# Shaping a minibinder for the small subunit of exodeoxyribonuclease 7

The starting design is a 63-residue minibinder with two helices. Its target is the exodeoxyribonuclease 7 small subunit from a Planctomycetota bacterium, or possibly one domain of it.

Target: MAKSKTPPIEDCFAHIEEAINNLEDGDLPLEDALRMYESGLKHVRQARQHLDAFSQRLQAMRELEEQAFDSEGDDDETDAGA

Starting design: MSKKLSKKEKKLGNLFNKLESALIGKIEKIKSESASDEEAELYSKILKKTRKFSKKVKKELKD

Predicted starting complex, target first:
């Protein structure tokens, strides 16, 4: 059986919301409340990993765009069209 | 730059704040129902550790 991938960020949000609801609605003893919090926290950290990965991809795309702009910027001869 | 990334970061922070509040509120309720001063002091120590840990996580999420 193939191992599951890291859940998408929306699944992480759903798991966090579930943990919040269980803490608020349930009459949990302290130990179970702490376990529910730890479960929610695990998904908070997974969601943060997703955001960091998105940020790295966006930064890489911005760098490619800047390289394209730098090439166009080095071509000052667009002024020479006069 | 990306509005989509900023919105998801804000949602994550809000969800963590709600998660923290839910746990803290639960422990405070259990503390208020404590049968003894010794039990209440235990829950106060747990609250302190929870708030300190949560503050550390919150800082990591904003960075």
């Amino acid at each position: 059986m193939a191992k599951s991938k890291t859940p998408p960020i929306e699944d992480c949000f759903a798991h966090i919301e579930e943990a919040i609801n269980n803490l608020e609605d349930g009459d949990l003893p302290l130990e179970d409340a702490l376990r529910m919090y730890e479960s929610g926290l695990k998904h908070v950290r997974q969601a943060r990993q997703h955001l960091d990965a998105f940020s790295q991809r966006l930064q890489a795309m911005r760098e490619l765009e800047e390289q394209a702009f730098d090439s166009e910027g080095d071509d000052d001869e667009t002024d020479a069209g006069a | 730059m990306s509005k989509k990334l900023s919105k998801k970061e804000k949602k994550l922070g809000n969800l963590f704040n709600k998660l923290e509040s839910a746990l803290i509120g639960k422990i405070e309720k259990i503390k208020s129902e404590s049968a003894s001063d010794e039990e209440a002091e235990l829950y106060s120590k747990i609250l302190k550790k929870t708030r300190k840990f949560s503050k550390k996580v919150k800082k990591e999420l904003k960075d």

The binder's first helix makes most of the contact, laying L5, L12, L15, F16, L19 and L23 along a largely nonpolar target surface that includes F13, I20, Y37, V44 and L51. From the second helix, F53 meets target Y37 and L41, and L61 meets target V44 and R48.

All structures and outcomes here are model predictions, untested by experiment. Each candidate makes one or two swaps in the best design so far, the incumbent, and is compared with it.

## 1. L19S

Keep or toss, binding-wise? Toss; predicted binding worsens sharply. Binder L19 nestles among target A19, I20, Y37 and G40, whereas serine reaches only I20 and Y37. A small polar group probably leaves this greasy hollow underfilled, and new polar contacts elsewhere do not make up for it.

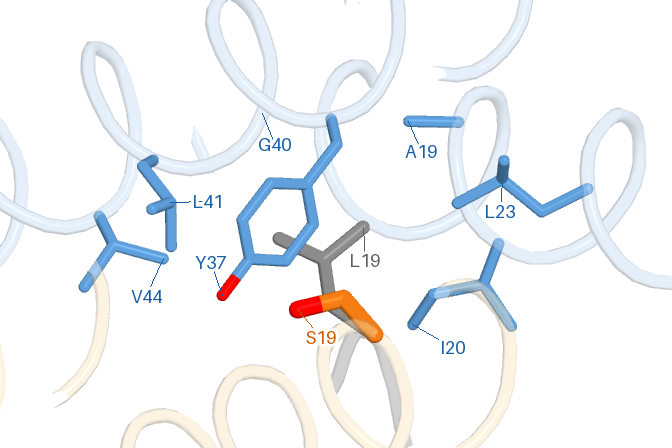
L19S near target A19, I20, Y37 and G40, with the old side chain gray, the new one orange and target residues blue. These views use one predicted model apiece and draw its polar contacts as dashes; only those that persist from model to model count as bonds in the text.

## 2. E9L

How would you characterise its impact on the bound state? The modelled bound state is essentially unaltered, so the incumbent stays. Glutamate and leucine both rest against target L51, which binder K8 now also touches. Making this position greasier seems to add little.

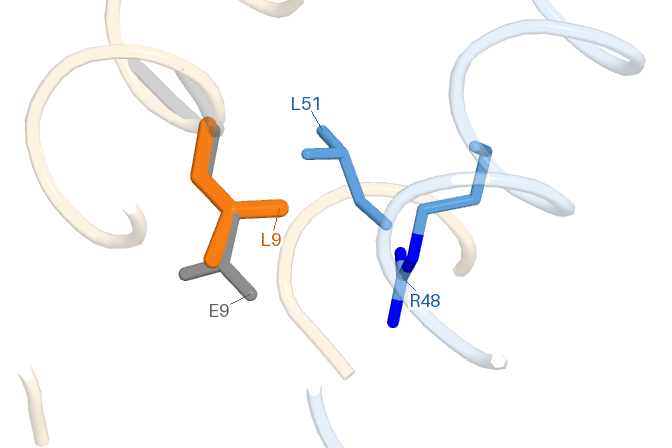
E9L beside target R48 and L51.

## 3. A22E/K26P

Does this pair raise, lower or preserve binding? It lowers predicted binding greatly and is dropped. In the incumbent, A22 touches target L23, and K26 hydrogen-bonds to the backbone of target G26 and L28. The candidate cannot be placed reliably, so its contacts are unknown. Proline may disrupt the helix, or glutamate may crowd a nonpolar spot.

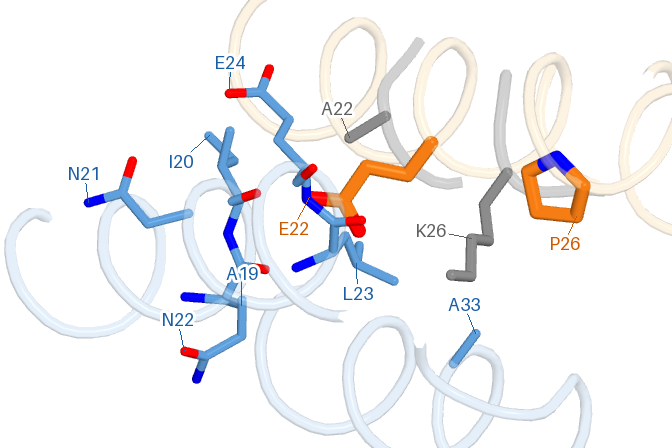
A22E/K26P laid onto the incumbent's pose, near target I20, L23, E24 and A33.

## 4. K8Y/F53W

Keep or toss? Either would do, as predicted binding hardly moves; the incumbent remains. Tyrosine trades the lysine's salt bridge with target E10 for a hydrogen bond, keeps target F13 and adds I9 and L51. Tryptophan, however, loses target Y37 and only grazes L41. A gain and a loss may be cancelling.

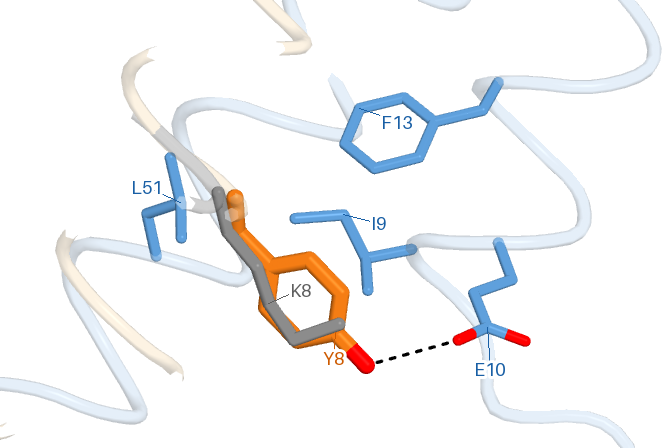
K8Y among target I9, E10, F13 and L51.

## 5. E20S

What happens to the bound state? It is predicted to be stabilised, and this candidate becomes the incumbent. Both glutamate and serine merely brush target Y37, so the contacts do not explain the gain. Removing a charge from beside the nonpolar interface may help.

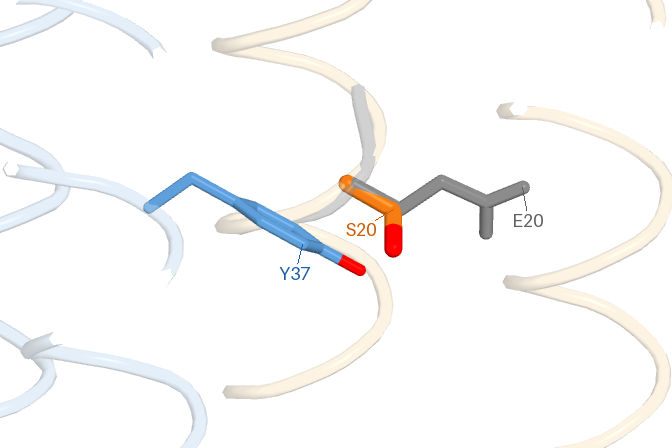
E20S next to target Y37.

## 6. K18E/L61A

Consider K18E/L61A. Is binding raised, lowered or preserved? Lowered, by prediction, so neither swap stays. Position 18 touches target I20 with either charge. Alanine, though, gives up the leucine's hold on target V44 and scarcely reaches R48, while binder K8 loses its salt bridge to target E10. Lost packing at 61 is a plausible cause, though not an isolated one.

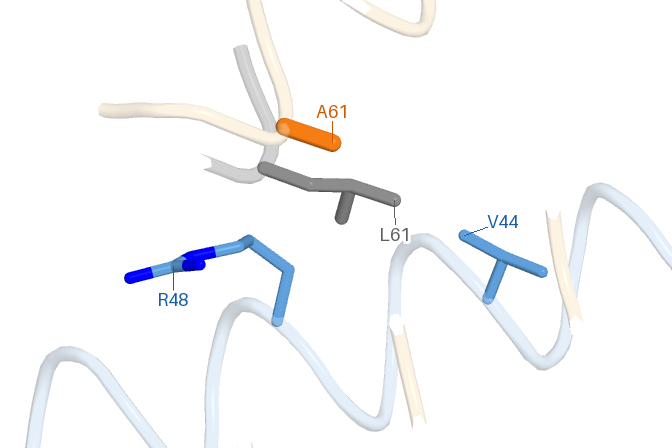
L61A near target V44 and R48.

## 7. K8R/K29L

Keep these or toss them? Expected binding is about the same either way, and the incumbent holds. Arginine retains contact with target I9 and adds L51, but lacks the lysine's salt bridge to E10. Neither residue at 29 engages the target steadily. The salt bridge looks dispensable.

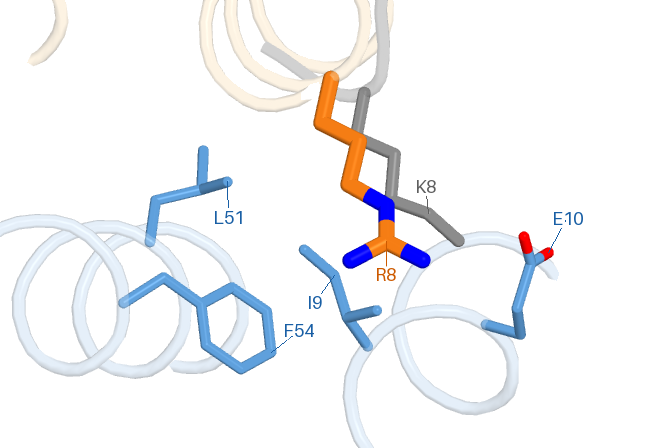
K8R with target I9, E10, L51 and F54.

## 8. K8L/S54A

How does the bound state respond? It is stabilised in the model, and both swaps carry forward. Leucine leaves target I9 and E10 to lie against F13 and L51, while alanine comes lightly against target Y37. Binder S20 now hydrogen-bonds to Y37, and binder M1 reaches target L58. Leucine suits its nonpolar neighbours, but tyrosine also reached them in a pair that brought no gain, so the credit cannot be assigned.

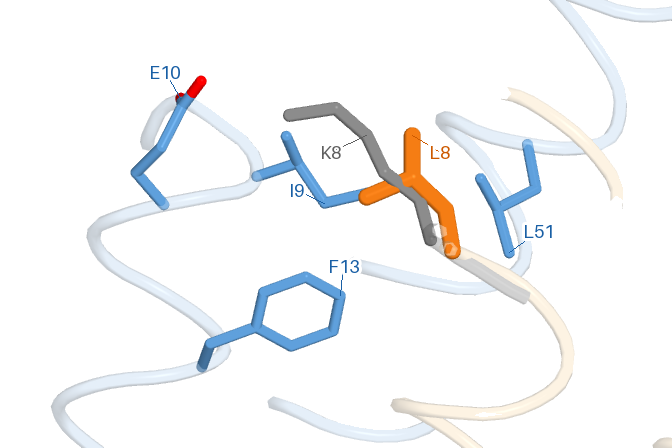
K8L amid target I9, E10, F13 and L51.

## 9. L5V/L19F

Do these raise, lower or preserve binding? They lower it steeply in the prediction and are discarded. Binder L5 sits against target L51, F54 and S55, which the shorter valine only skims. Phenylalanine keeps the partners of binder L19 and adds target L23, but may be too bulky for the hollow. Either swap could be responsible.

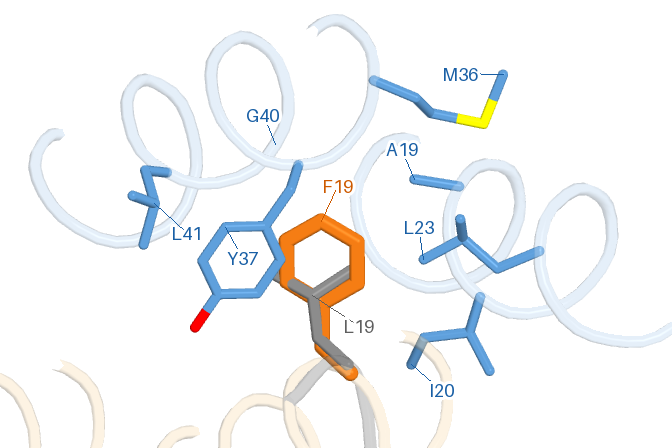
L19F among target A19, I20, L23, Y37 and G40.

## 10. K4I/K26Q

Binding-wise, keep or toss? Keep; computed binding improves, giving a new incumbent. Position 4 has no lasting target contact before or after. The lysine at 26 bonds to the backbone of target G26 and leans on L28; glutamine bonds to the L28 backbone instead. Binder K29 gains a salt bridge with target D27, and binder L5 replaces M1 against target L58. A better fit to the target's loop is possible, though K4I may contribute.

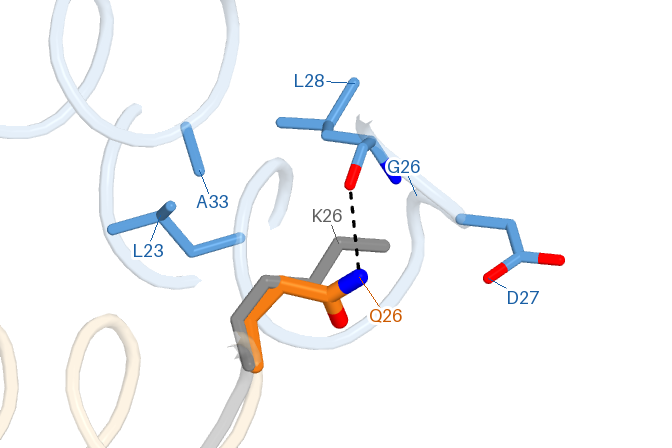
K26Q beside target G26, D27 and L28.

## 11. K11R/L61G

What is the impact on the bound state? It is predicted to be strongly destabilised, so the incumbent stands. Arginine keeps target F13 and adds salt bridges to E10 and E17. Glycine loses the leucine's packing on target V44 and R48, and its backbone hydrogen bond to R48. That loss, perhaps with a loosened helix end, seems to outweigh the new charge pairs.

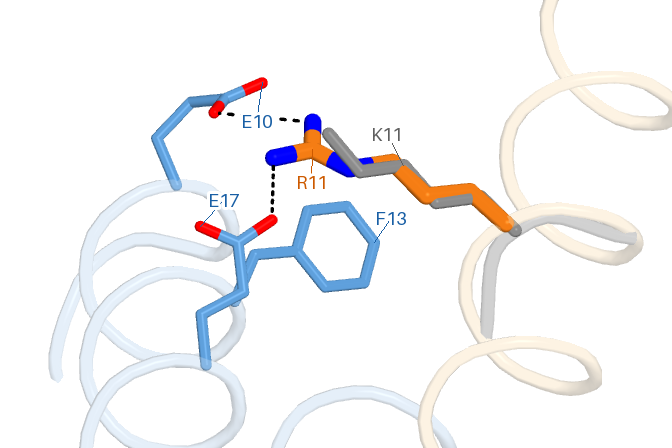
K11R with target E10, F13 and E17.

## 12. Y43M/L61Q

Is binding raised, lowered or preserved? Modelled binding is lowered considerably, and the pair is set aside. Methionine meets target L30 more fully than tyrosine does. Glutamine, however, holds no consistent contact where leucine gripped target V44 and R48, and binder E60 loses its salt bridge to target R45. Position 61 seems to need nonpolar character as well as length.

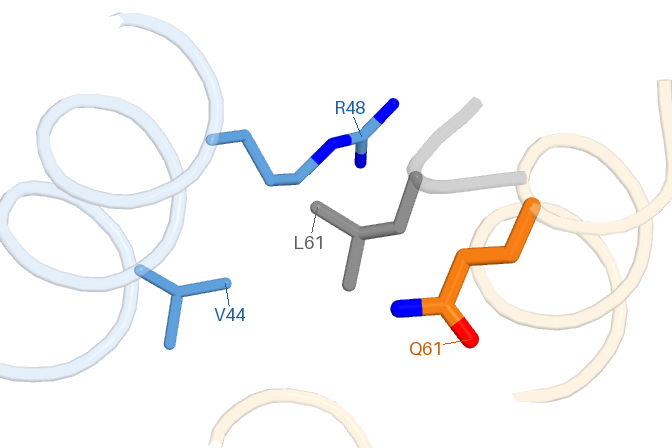
L61Q near target V44 and R48.

## 13. L15Y

Is this one to keep or toss? Either; predicted binding is much the same, and leucine stays. Tyrosine preserves the packing on target F13 and I16, and turns the contact with E17 into a hydrogen bond. The site apparently has room for a ring without rewarding it.

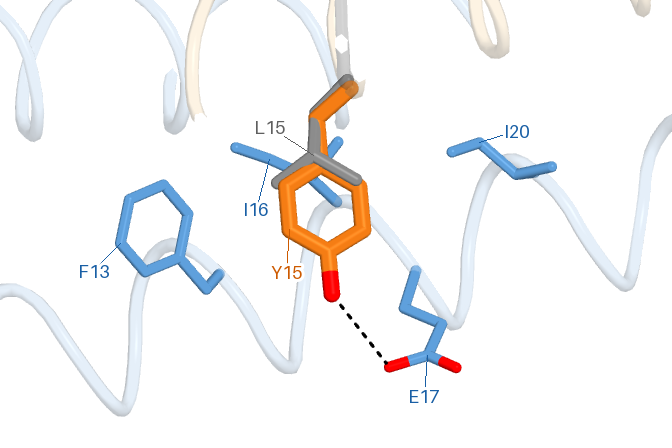
L15Y against target F13, I16, E17 and I20.

## 14. N17T/E39K

How is the bound state affected? It is computed to be virtually unchanged, and neither swap is adopted. Neither position has a persistent target contact before or after, which may be why even a charge reversal is tolerated.

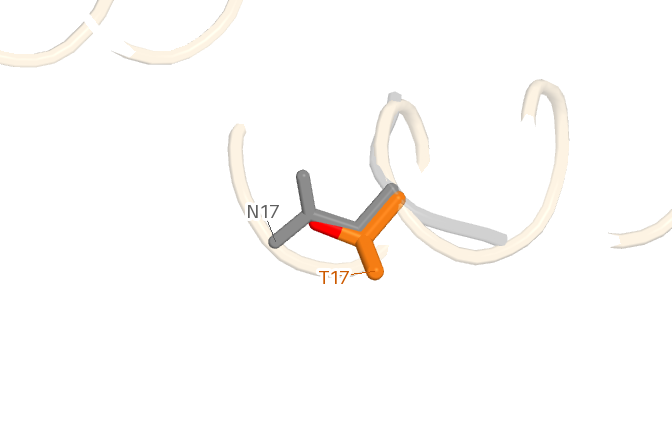
N17T, with no target residue close enough to be drawn.

## 15. I24V/I30N

Consider I24V/I30N. Does binding rise, fall or hold? It is expected to fall, so the incumbent is retained. Position 24 stays off the interface. Binder I30 rests on target L30, and asparagine exchanges this for a hydrogen bond to the target's L28 backbone. That may be a poor trade, although valine could also weaken the binder's own packing.

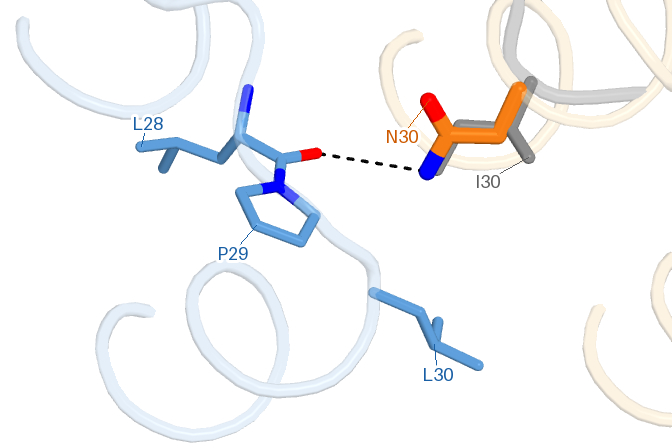
I30N by target L28, P29 and L30.

## 16. K29R/I46W

Keep or toss this pair? Toss; binding worsens in the model. Arginine preserves the salt bridge with target D27, and tryptophan presses on target L30 and L34, where isoleucine only brushed L30. Binder Q26 moves its hydrogen bonding from the backbone of target L28 to that of L23 and G26. The contacts offer no clear cause, though the large ring may nudge the binder out of place.

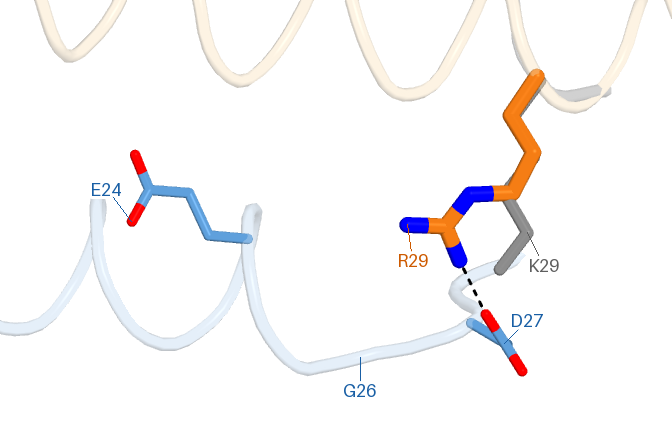
K29R near target E24, G26 and D27.

## 17. A22R/L61R

What becomes of the bound state? It is heavily destabilised in the prediction, and both swaps are rejected. Arginine at 22 keeps the alanine's contact with target L23 and adds a salt bridge to E24. Arginine at 61 loses the leucine's contacts with target V44 and R48, perhaps repelled by the latter. Again, new charge pairing fails to rescue a candidate lacking L61.

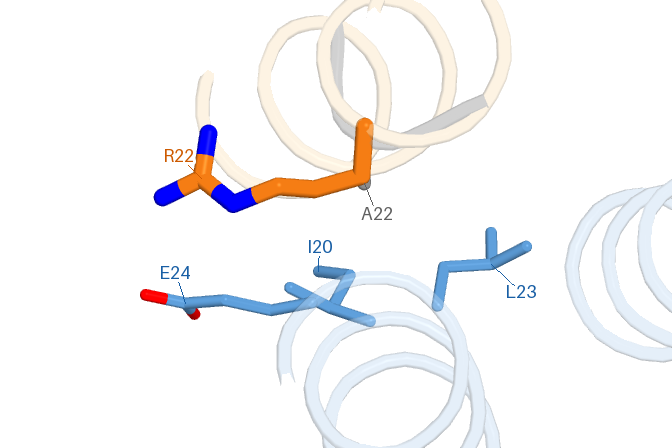
A22R beside target I20, L23 and E24.

## The best design

Candidate 10 is the overall best, carrying K4I/K8L/E20S/K26Q/S54A. It is predicted to bind far better than the starting design, with a confidently modelled interface.

Final sequence: MSKILSKLEKKLGNLFNKLSSALIGQIEKIKSESASDEEAELYSKILKKTRKFAKKVKKELKD

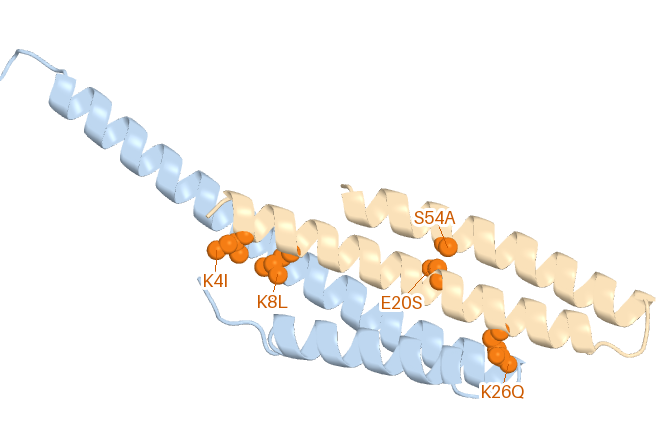
The final complex, with the target pale blue, the binder pale orange and side chains that differ from the start as orange spheres.

## What does this target want from a binder?

The predictions favor a continuous nonpolar stripe on the binder's first helix, formed by L5, L8, L12, L15, F16, L19 and L23, supported by F53 and L61 on the second. Leucine looks best at 19, where serine alone is very costly and phenylalanine appears in a much poorer pair. Every candidate replacing L61 fares worse, though each carries a second swap. Position 15 accepts leucine or tyrosine, while L12, F16 and L23 go untested.

Around the stripe, the predictions favor small residues at 20 and 54 near target Y37, glutamine at 26 for the loop backbone, and isoleucine at 30 against target L30. Of these, only serine at 20 is tested alone.

They argue against trading nonpolar packing for salt bridges or hydrogen bonds. More tentatively, since these swaps come in pairs, they also disfavor shortening L5, placing long charged side chains at 22, proline at 26 or tryptophan at 46.